# Side-chain swaps in a nanobody against an MmcQ/YjbR family protein

The target is an MmcQ/YjbR family DNA-binding protein from Actinomycetota: MLGLDDLRAYANALPEVEEKTHFRLPSFAVRGEPFAGLERGETTAIVAVDRETAGAAVAEDPATYEEVWRNAGRPIWVGVRVRLASVPAERLRELVEAAWRNKAPNRVVAAYDAER

The starting binder is a nanobody (VHH): EVQLVESGGGVVQPGGSLRLSCAASGFTFGGYAMYWYRQAAGIERELIASIVYSGSTTYVDSVKGRFTISRDNSENTMYLQMNSLRAEDTGLYYCARVRPGALASSLSNFYWGQGTLVTVSS

The predicted pose of the binder on its target:
């Protein structure tokens, strides 16, 4: 149901987002910091939220969300893996925004929030 | 406050050209994706072109090769160059930006201008 076009739309609604290619896969960054991207096969996305946000998502639906760590001699936190076939649209949008907040400079986030 | 003001609409013959402008204020213009929509009589507004932060553009198939979206961030202005105009291009043209915390797929989730009317008639 959801796919690259949805991920792209949610990311580009946020300020200062650039789309890049990371290992031949679409990736979105803010001021050079990747915060969302597709995995090989394009059925899952990794969204670079903090551990608390990822933990809450996994607790709500462990079939859709999975915590992601990468091994670089030690576990390094990455974010949450999201199954695109089962994630609700609003939840994916929320997670993409949370990842952007996690990576964006405080000044950029503050300017965005001032519109509320 | 976010404000968007479209201009440049008018009456033109088929095959003619128009350039629309969208003057933006109340936000950091260069940091956001911006959109052009159009609305023909009796039809819902439809997305026709977009331009994102990096300058990448998309177009609906019916305008590809005829319309060019662009932006000048130093003047807080987005443009739509419309060439080879057809009768079916007649409508009210709006510029738009997505509201904070909203889905871009719902029209109620955008900031809108008042629109500028384009009439293509023989």
């Amino acid at each position: 149901m959801l796919g690259l076009d949805d991920l792209r739309a949610y990311a580009n609604a946020l300020p200062e987002v650039e789309e890049k290619t990371h290992f031949r896969l679409p990736s979105f960054a803010v001021r050079g910091e990747p915060f969302a991207g597709l995995e090989r096969g394009e059925t899952t996305a990794i969204v670079a939220v903090d551990r608390e946000t990822a933990g809450a998502a996994v607790a709500e639906d462990p079939a859709t969300y999975e915590e992601v760590w990468r091994n670089a001699g030690r576990p390094i936190w990455v974010g949450v893996r999201v199954r695109l076939a089962s994630v609700p649209a609003e939840r994916l949008r929320e997670l993409v925004e949370a990842a952007w907040r996690n990576k964006a400079p405080n000044r950029v986030v503050a300017a965005y929030d001032a519109e509320r | 406050e976010v404000q968007l003001v479209e201009s440049g609409g008018g009456v033109v013959q088929p095959g003619g050209s128009l350039r629309l402008s969208c003057a933006a204020s109340g936000f950091t213009f260069g940091g956001y994706a911006m959109y052009w929509y159009r609305q023909a009589a009796g039809i819902e507004r439809e997305l026709i072109a977009s331009i994102v932060y990096s300058g990448s553009t998309t177009y609906v198939d019916s305008v590809k090769g005829r319309f060019t979206i662009s932006r000048d961030n130093s003047e807080n202005t987005m443009y739509l160059q419309m060439n080879s105009l057809r009768a079916e291009d007649t409508g009210l043209y709006y510029c738009a930006r997505v509201r904070p915390g909203a889905l871009a797929s719902s029209l109620s989730n955008f900031y809108w201008g008042q629109g500028t009317l384009v009439t293509v008639s023989s």

The site combines a helix and the stretch after it (target A9 to E18) with helical residues further along, including target E90, R93, Y112 and E115. The binder's CDR1 and CDR2 sit mostly along target N12 to E18, while CDR3 lies against the helices. Numbering runs sequentially along each chain and follows no antibody scheme.

All structures here are computed rather than measured, as is every verdict on whether binding rises, falls or holds. Each mutant is one swap made on the baseline, meaning the best design so far.

## 1. L103T

L103T is flagged as probably neutral for predicted affinity. In CDR3, leucine rests against target Y10 and R93, and the smaller threonine still reaches both, which may be why it passes. Binder A33 loses touch with target N12, and binder Y53 with target E18, at no evident cost. The baseline keeps leucine.

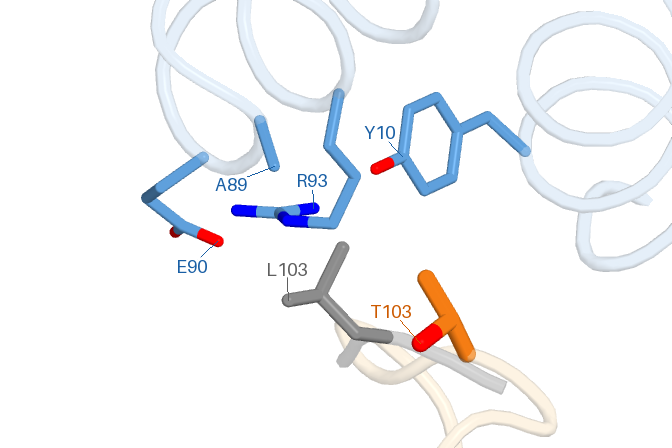
L103T beside target Y10, A89, E90 and R93, with the old side chain gray, the new one orange and target residues blue. Dashes in these pictures mark polar contacts in a single prediction; some don't hold up in repeat predictions, and the text doesn't count them.

## 2. Y53N

Y53N weakens predicted affinity for the target. This CDR2 tyrosine lies across target E16, V17 and E18, whereas the asparagine mutant cannot be placed reliably. A short amide probably cannot replace the broad, flat surface of the ring.

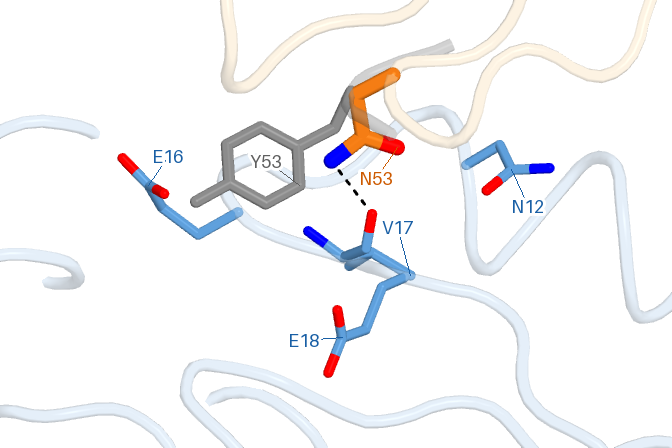
Y53N with target N12, E16, V17 and E18.

## 3. A33H

A33H leaves the nanobody a weaker binder in the prediction. The CDR1 alanine tucks its methyl group against target N12. With histidine there is no trustworthy model of the complex, so crowding by the larger side chain is only a plausible guess.

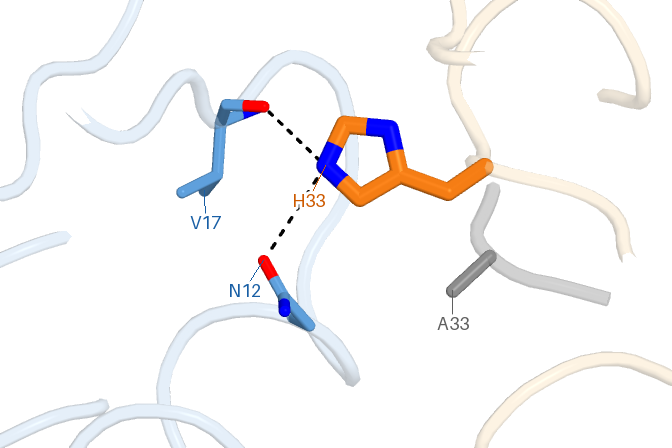
A33H with target N12 and V17.

## 4. A102W

Next to the baseline, the A102W mutant is predicted to bind worse. Alanine at this CDR3 position only grazes target R93, and tryptophan leaves the binding geometry uncertain. The loop may have no room here for a bulky indole.

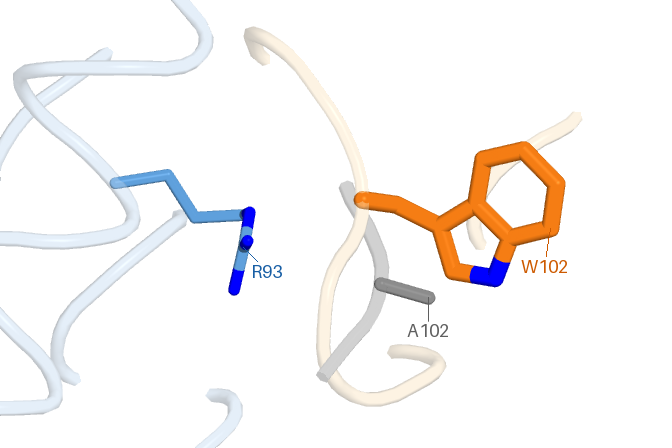
A102W beside target R93.

## 5. Y53D

Y53D is flagged for a predicted loss of affinity. The ring that covers target E16, V17 and E18 is gone, and no convincing arrangement emerges for aspartate. As with asparagine, lost packing is the likely cause, perhaps compounded by placing a negative charge near glutamates.

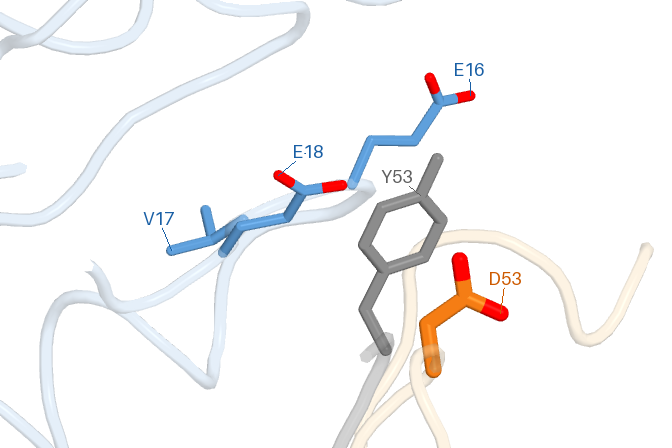
The Y53D mutant laid onto the earlier design's pose, with target E16, V17 and E18.

## 6. A33Q

A33Q lowers the computed affinity. Alanine fits against target N12, but the glutamine mutant has no dependable placement. Glutamine is flexible and can in principle hydrogen-bond with asparagine, yet it loses out as histidine does, suggesting that this spot suits something small.

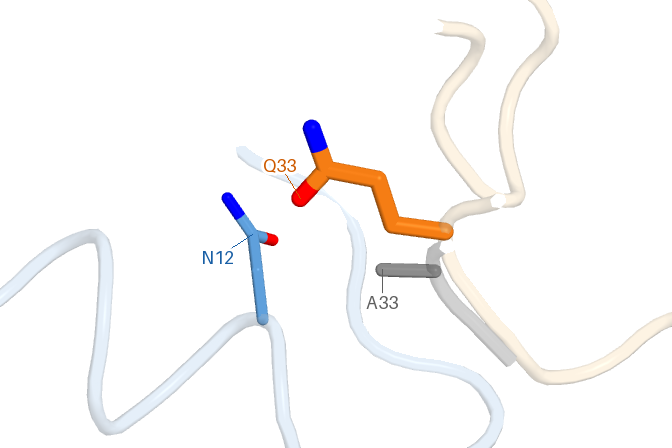
A33Q beside target N12.

## 7. P100D

P100D is expected to make the nanobody a weaker binder. This CDR3 proline nestles against target Y112 and E115, and how the aspartate mutant would sit is unresolved. The swap trades a nonpolar ring that restrains the backbone for an acid near target E115, and the lost packing, lost rigidity or added charge could each matter.

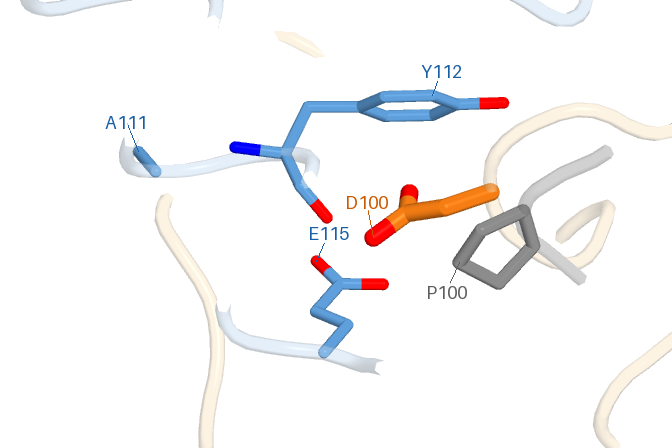
The P100D mutant laid onto the earlier design's pose, with target A111, Y112 and E115.

## 8. A102G

Compared with the baseline, the A102G mutant is predicted to bind better. Glycine makes only glancing contact with target R93, just as alanine does, and binder A33 loses its contact with target N12, so the contacts don't explain the gain. Given the tryptophan result, less bulk or more backbone freedom may suit this part of CDR3. A102G joins the baseline.

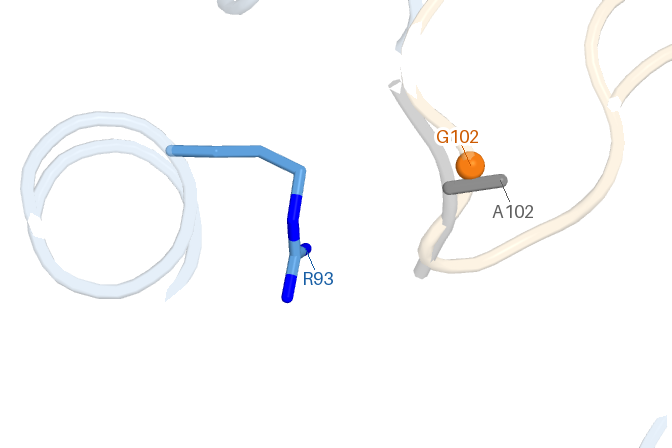
A102G beside target R93.

## 9. G31S

G31S is flagged for a predicted gain in affinity. The CDR1 glycine holds target E16 through a backbone-to-backbone hydrogen bond. Serine keeps that bond, adds another to E16 and rests against target P15 and E16. The backbone of binder G101 also picks up its hydrogen bond to target R93, as in the starting design.

A small hydroxyl side chain seems to add polar contact without disturbing the main-chain pairing. The baseline now carries G31S and A102G.

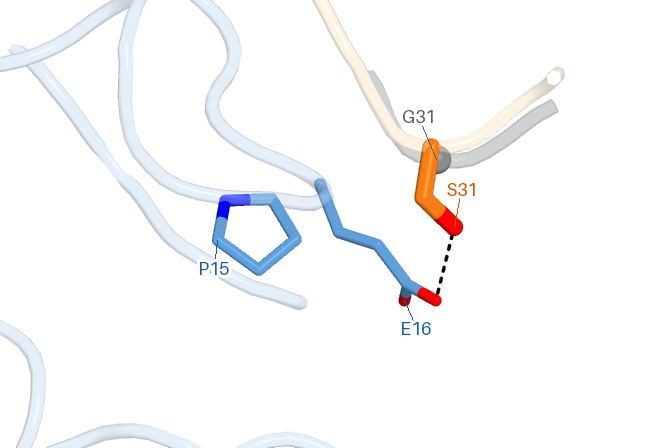
G31S with target P15 and E16.

## 10. Y53W

Y53W sharply weakens predicted affinity. Tyrosine's fit along target E16, V17 and E18 gives way to a complex that cannot be modelled with confidence. Being aromatic is apparently not enough, and the fused rings of tryptophan may be too large or awkwardly shaped for this surface.

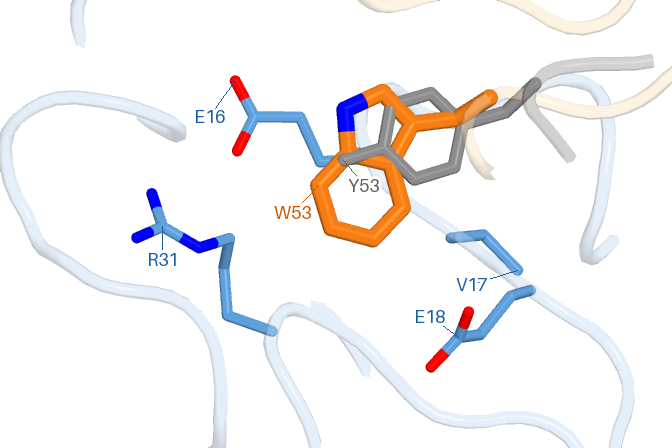
Y53W with target E16, V17, E18 and R31.

## 11. Y53K

Y53K leaves the nanobody a far weaker binder, as computed. Lysine touches target E16 and forms a salt bridge with target E18, but gives up the ring's packing against target V17 and E18. Matching the charge of this acidic stretch seems to be worth much less than covering it, perhaps because an exposed ion pair has to compete with water.

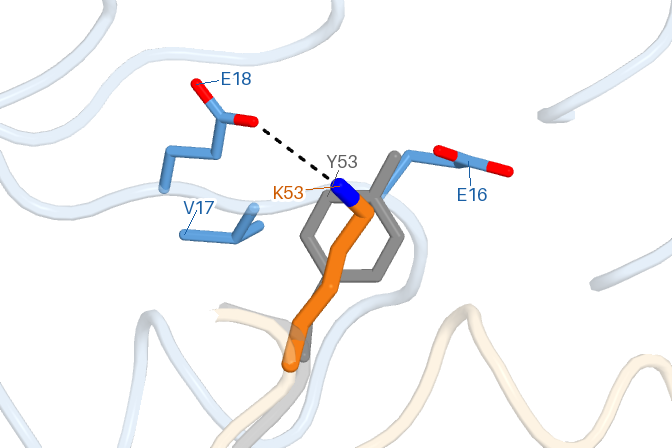
Y53K with target E16, V17 and E18.

## 12. G101R

Against the baseline, the G101R mutant is expected to bind worse. This CDR3 glycine uses its backbone to hydrogen-bond with target R93 and Y112. Arginine loses those bonds and makes a salt bridge with target E90, while pressing against the like-charged target R93. Binder Y32 also parts from target Y112, and binder P100 from target R116. The new ion pair apparently cannot repay the lost backbone fit.

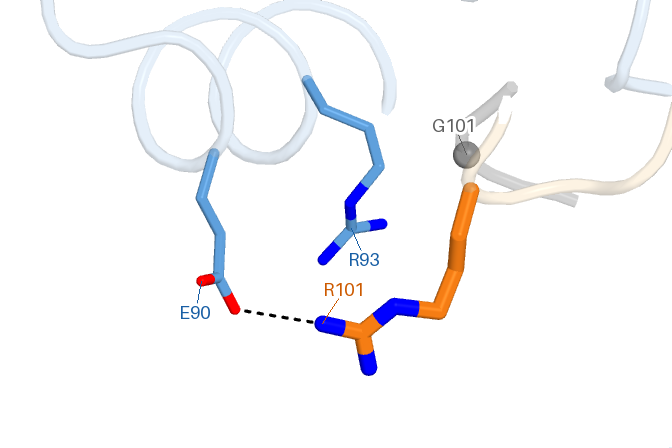
G101R with target E90 and R93, the old binder laid onto the new pose.

## 13. G101K

G101K is flagged for a drop in modelled affinity. Lysine leans on target R93, but the backbone hydrogen bonds are gone and the binder shifts. Binder Y32 trades target Y112 for L14, and binder V52 trades target N12 for E18. Target E115 loses binder P100 and gains a backbone hydrogen bond with binder T28. Both long side chains seem to keep the CDR3 backbone from approaching as glycine allows.

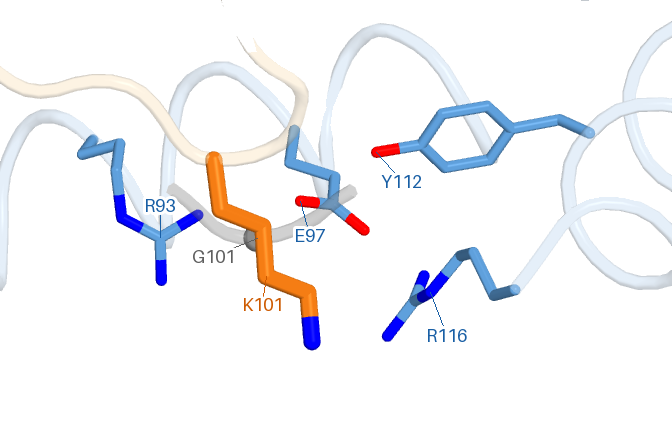
G101K with target R93, E97, Y112 and R116.

## 14. Y53F

Y53F leaves predicted affinity about where it is. Phenylalanine covers target E16, V17 and E18 just as tyrosine does. Because only the hydroxyl is removed, this is the cleanest evidence that the six-membered ring does the work, and it fits the losses with asparagine, aspartate, tryptophan and lysine. Tyrosine stays in the baseline.

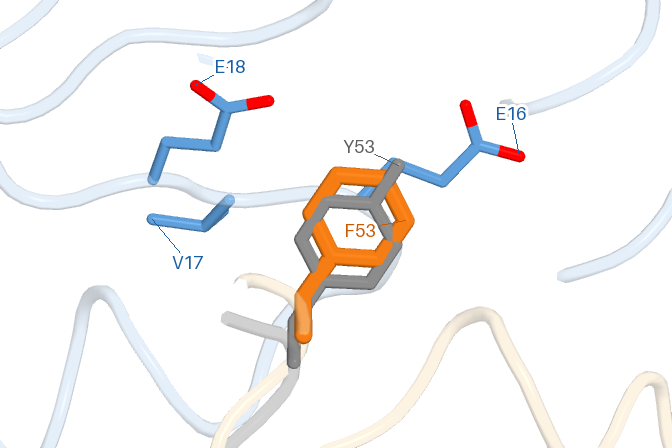
Y53F with target E16, V17 and E18.

## 15. P100F

P100F makes for a weaker binder in the prediction. In the baseline, proline sits against target Y112, E115 and R116, whereas phenylalanine meets target R93 and E97 in an altered pose. Binder R97 loses its salt bridge to target E115, which hydrogen-bonds with binder T28 instead. Binder Y32 moves from target Y112 to L14, and binder V52 leaves target N12. With both an acid and a large hydrophobe disfavored, proline's compact, rigid shape is probably what counts.

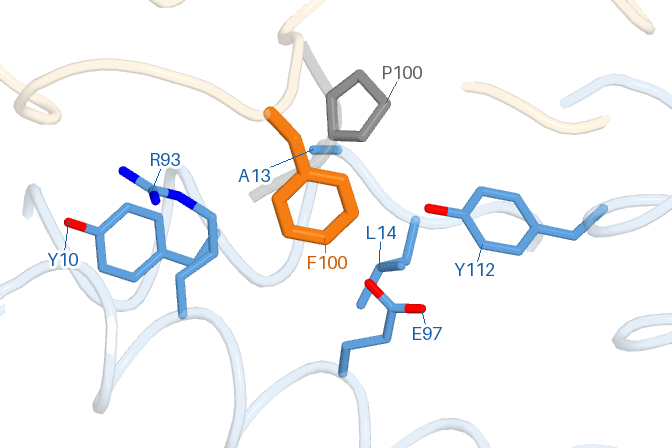
P100F with target Y10, A13, L14, R93, E97 and Y112, the old binder laid onto the new pose.

## 16. S56Y

Next to the baseline, the S56Y mutant is computed to bind worse. Neither serine nor tyrosine at this CDR2 position keeps a consistent hold on the target, so the contacts offer no explanation.

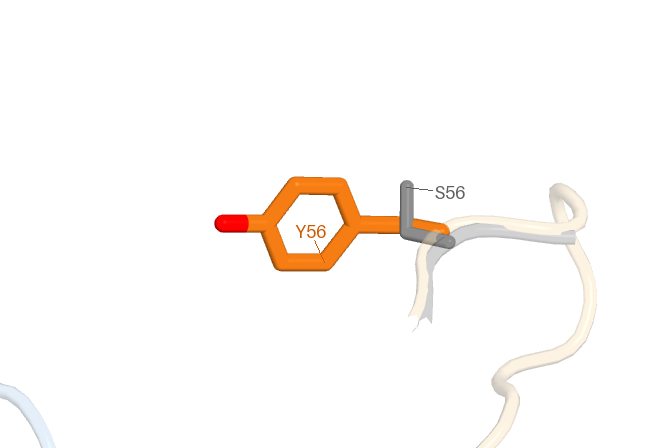
S56Y, with no target residue close enough to be drawn.

## 17. L103Y

L103Y is flagged for a predicted affinity loss. Leucine lies against target Y10 and R93, but tyrosine finds no lasting contact and the binder repositions. Target E115 exchanges its salt bridge with binder R97 for hydrogen bonds with binder T28. Binder Y32 moves from target Y112 to A13, and binder V52 loses target N12. Since threonine is tolerated here, the trouble is more likely the ring's bulk than its hydroxyl.

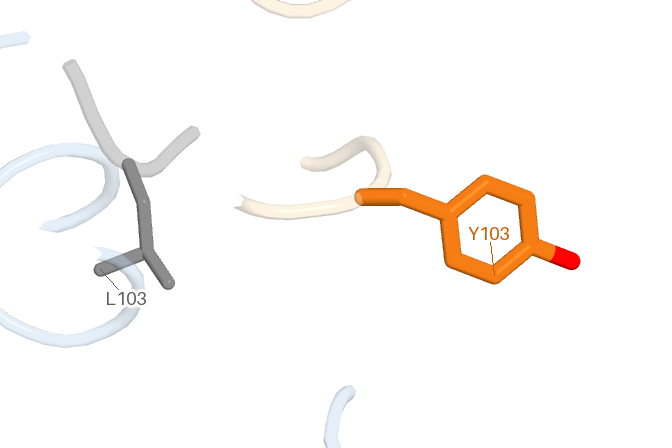
L103Y, with the old binder laid onto the new pose and no target residue near enough to be drawn.

## 18. R97H

R97H reduces the expected affinity. Arginine at the base of CDR3 forms a salt bridge with target E115, while histidine, shorter and mostly uncharged, has no stable partner on the target. Binder Y32, V52 and P100 also lose their contacts with target Y112, N12 and E115, respectively. New hydrogen bonds from binder T28 to target E115 and binder S54 to target E18 do not compensate. The salt bridge may help hold the wider interface in register.

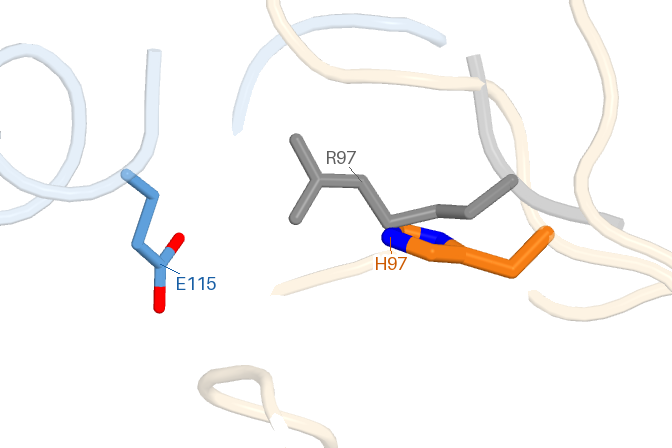
R97H beside target E115.

## 19. A104P

A104P leaves the nanobody a far stronger binder in the prediction. Alanine at this CDR3 position has no persistent target contact, whereas proline settles against target A9 and Y10. Next door, binder L103 now also reaches target A89. Proline plausibly supplies a nonpolar surface for the helix while stiffening the loop in a useful shape, though this mutant cannot separate those effects. A104P is kept.

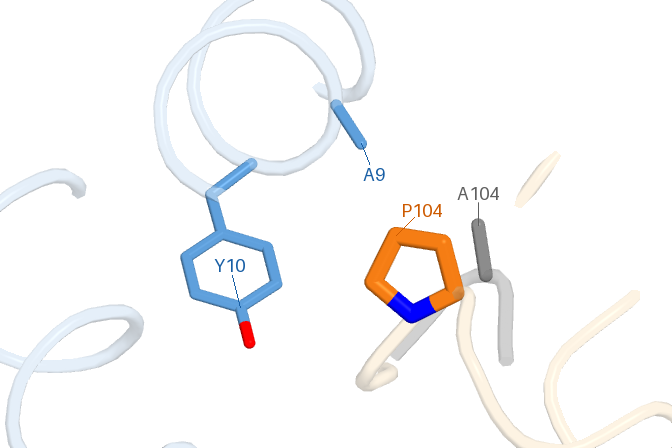
A104P with target A9 and Y10.

## The best design and what the target wants

The best of the series carries G31S, A102G and A104P: EVQLVESGGGVVQPGGSLRLSCAASGFTFGSYAMYWYRQAAGIERELIASIVYSGSTTYVDSVKGRFTISRDNSENTMYLQMNSLRAEDTGLYYCARVRPGGLPSSLSNFYWGQGTLVTVSS

It is predicted to bind far better than the start, and its interface is modelled with confidence. In that model, binder L103 also touches target E90, binder Y111 hydrogen-bonds with target E115, and binder A33 is back against target N12.

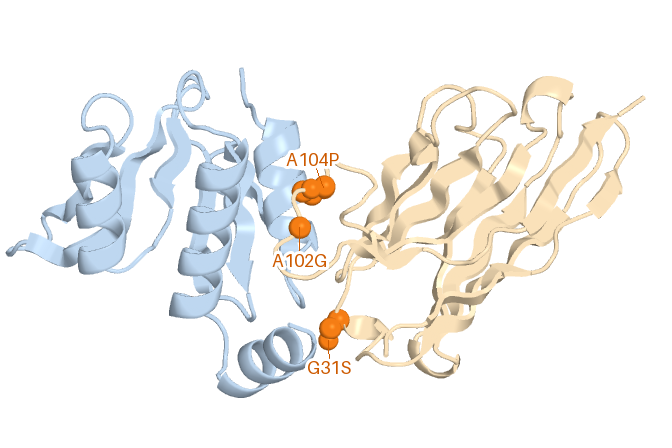
The whole final complex, with the target pale blue, the binder pale orange and the side chains that differ from the start as orange spheres.

Along target N12 to E18, the predictions favor small residues in CDR1 and a flat ring in CDR2. On the binder, that means serine at 31 to hydrogen-bond with target E16, alanine at 33 against target N12, and tyrosine or phenylalanine at 53 across target E16 to E18. Binder Y32, V52, V98 and Y111 also make contact, but no swap tests them.

Against the helices, the predictions favor a compact CDR3. Binder R97 pairs with target E115, binder P100 rests on target Y112 and E115, and binder G101 offers its backbone to target R93 and Y112. Glycine is preferred at binder position 102, leucine or threonine serves at 103 against target Y10 and R93, and proline at 104 covers target A9 and Y10.

The predictions disfavor added bulk at binder positions 33, 56 and 100 to 103, an acid at 100, and a short, charged or oversized replacement at 53. They support keeping the existing salt bridge to target E115, but go against buying a new one at the cost of ring packing or backbone hydrogen bonds.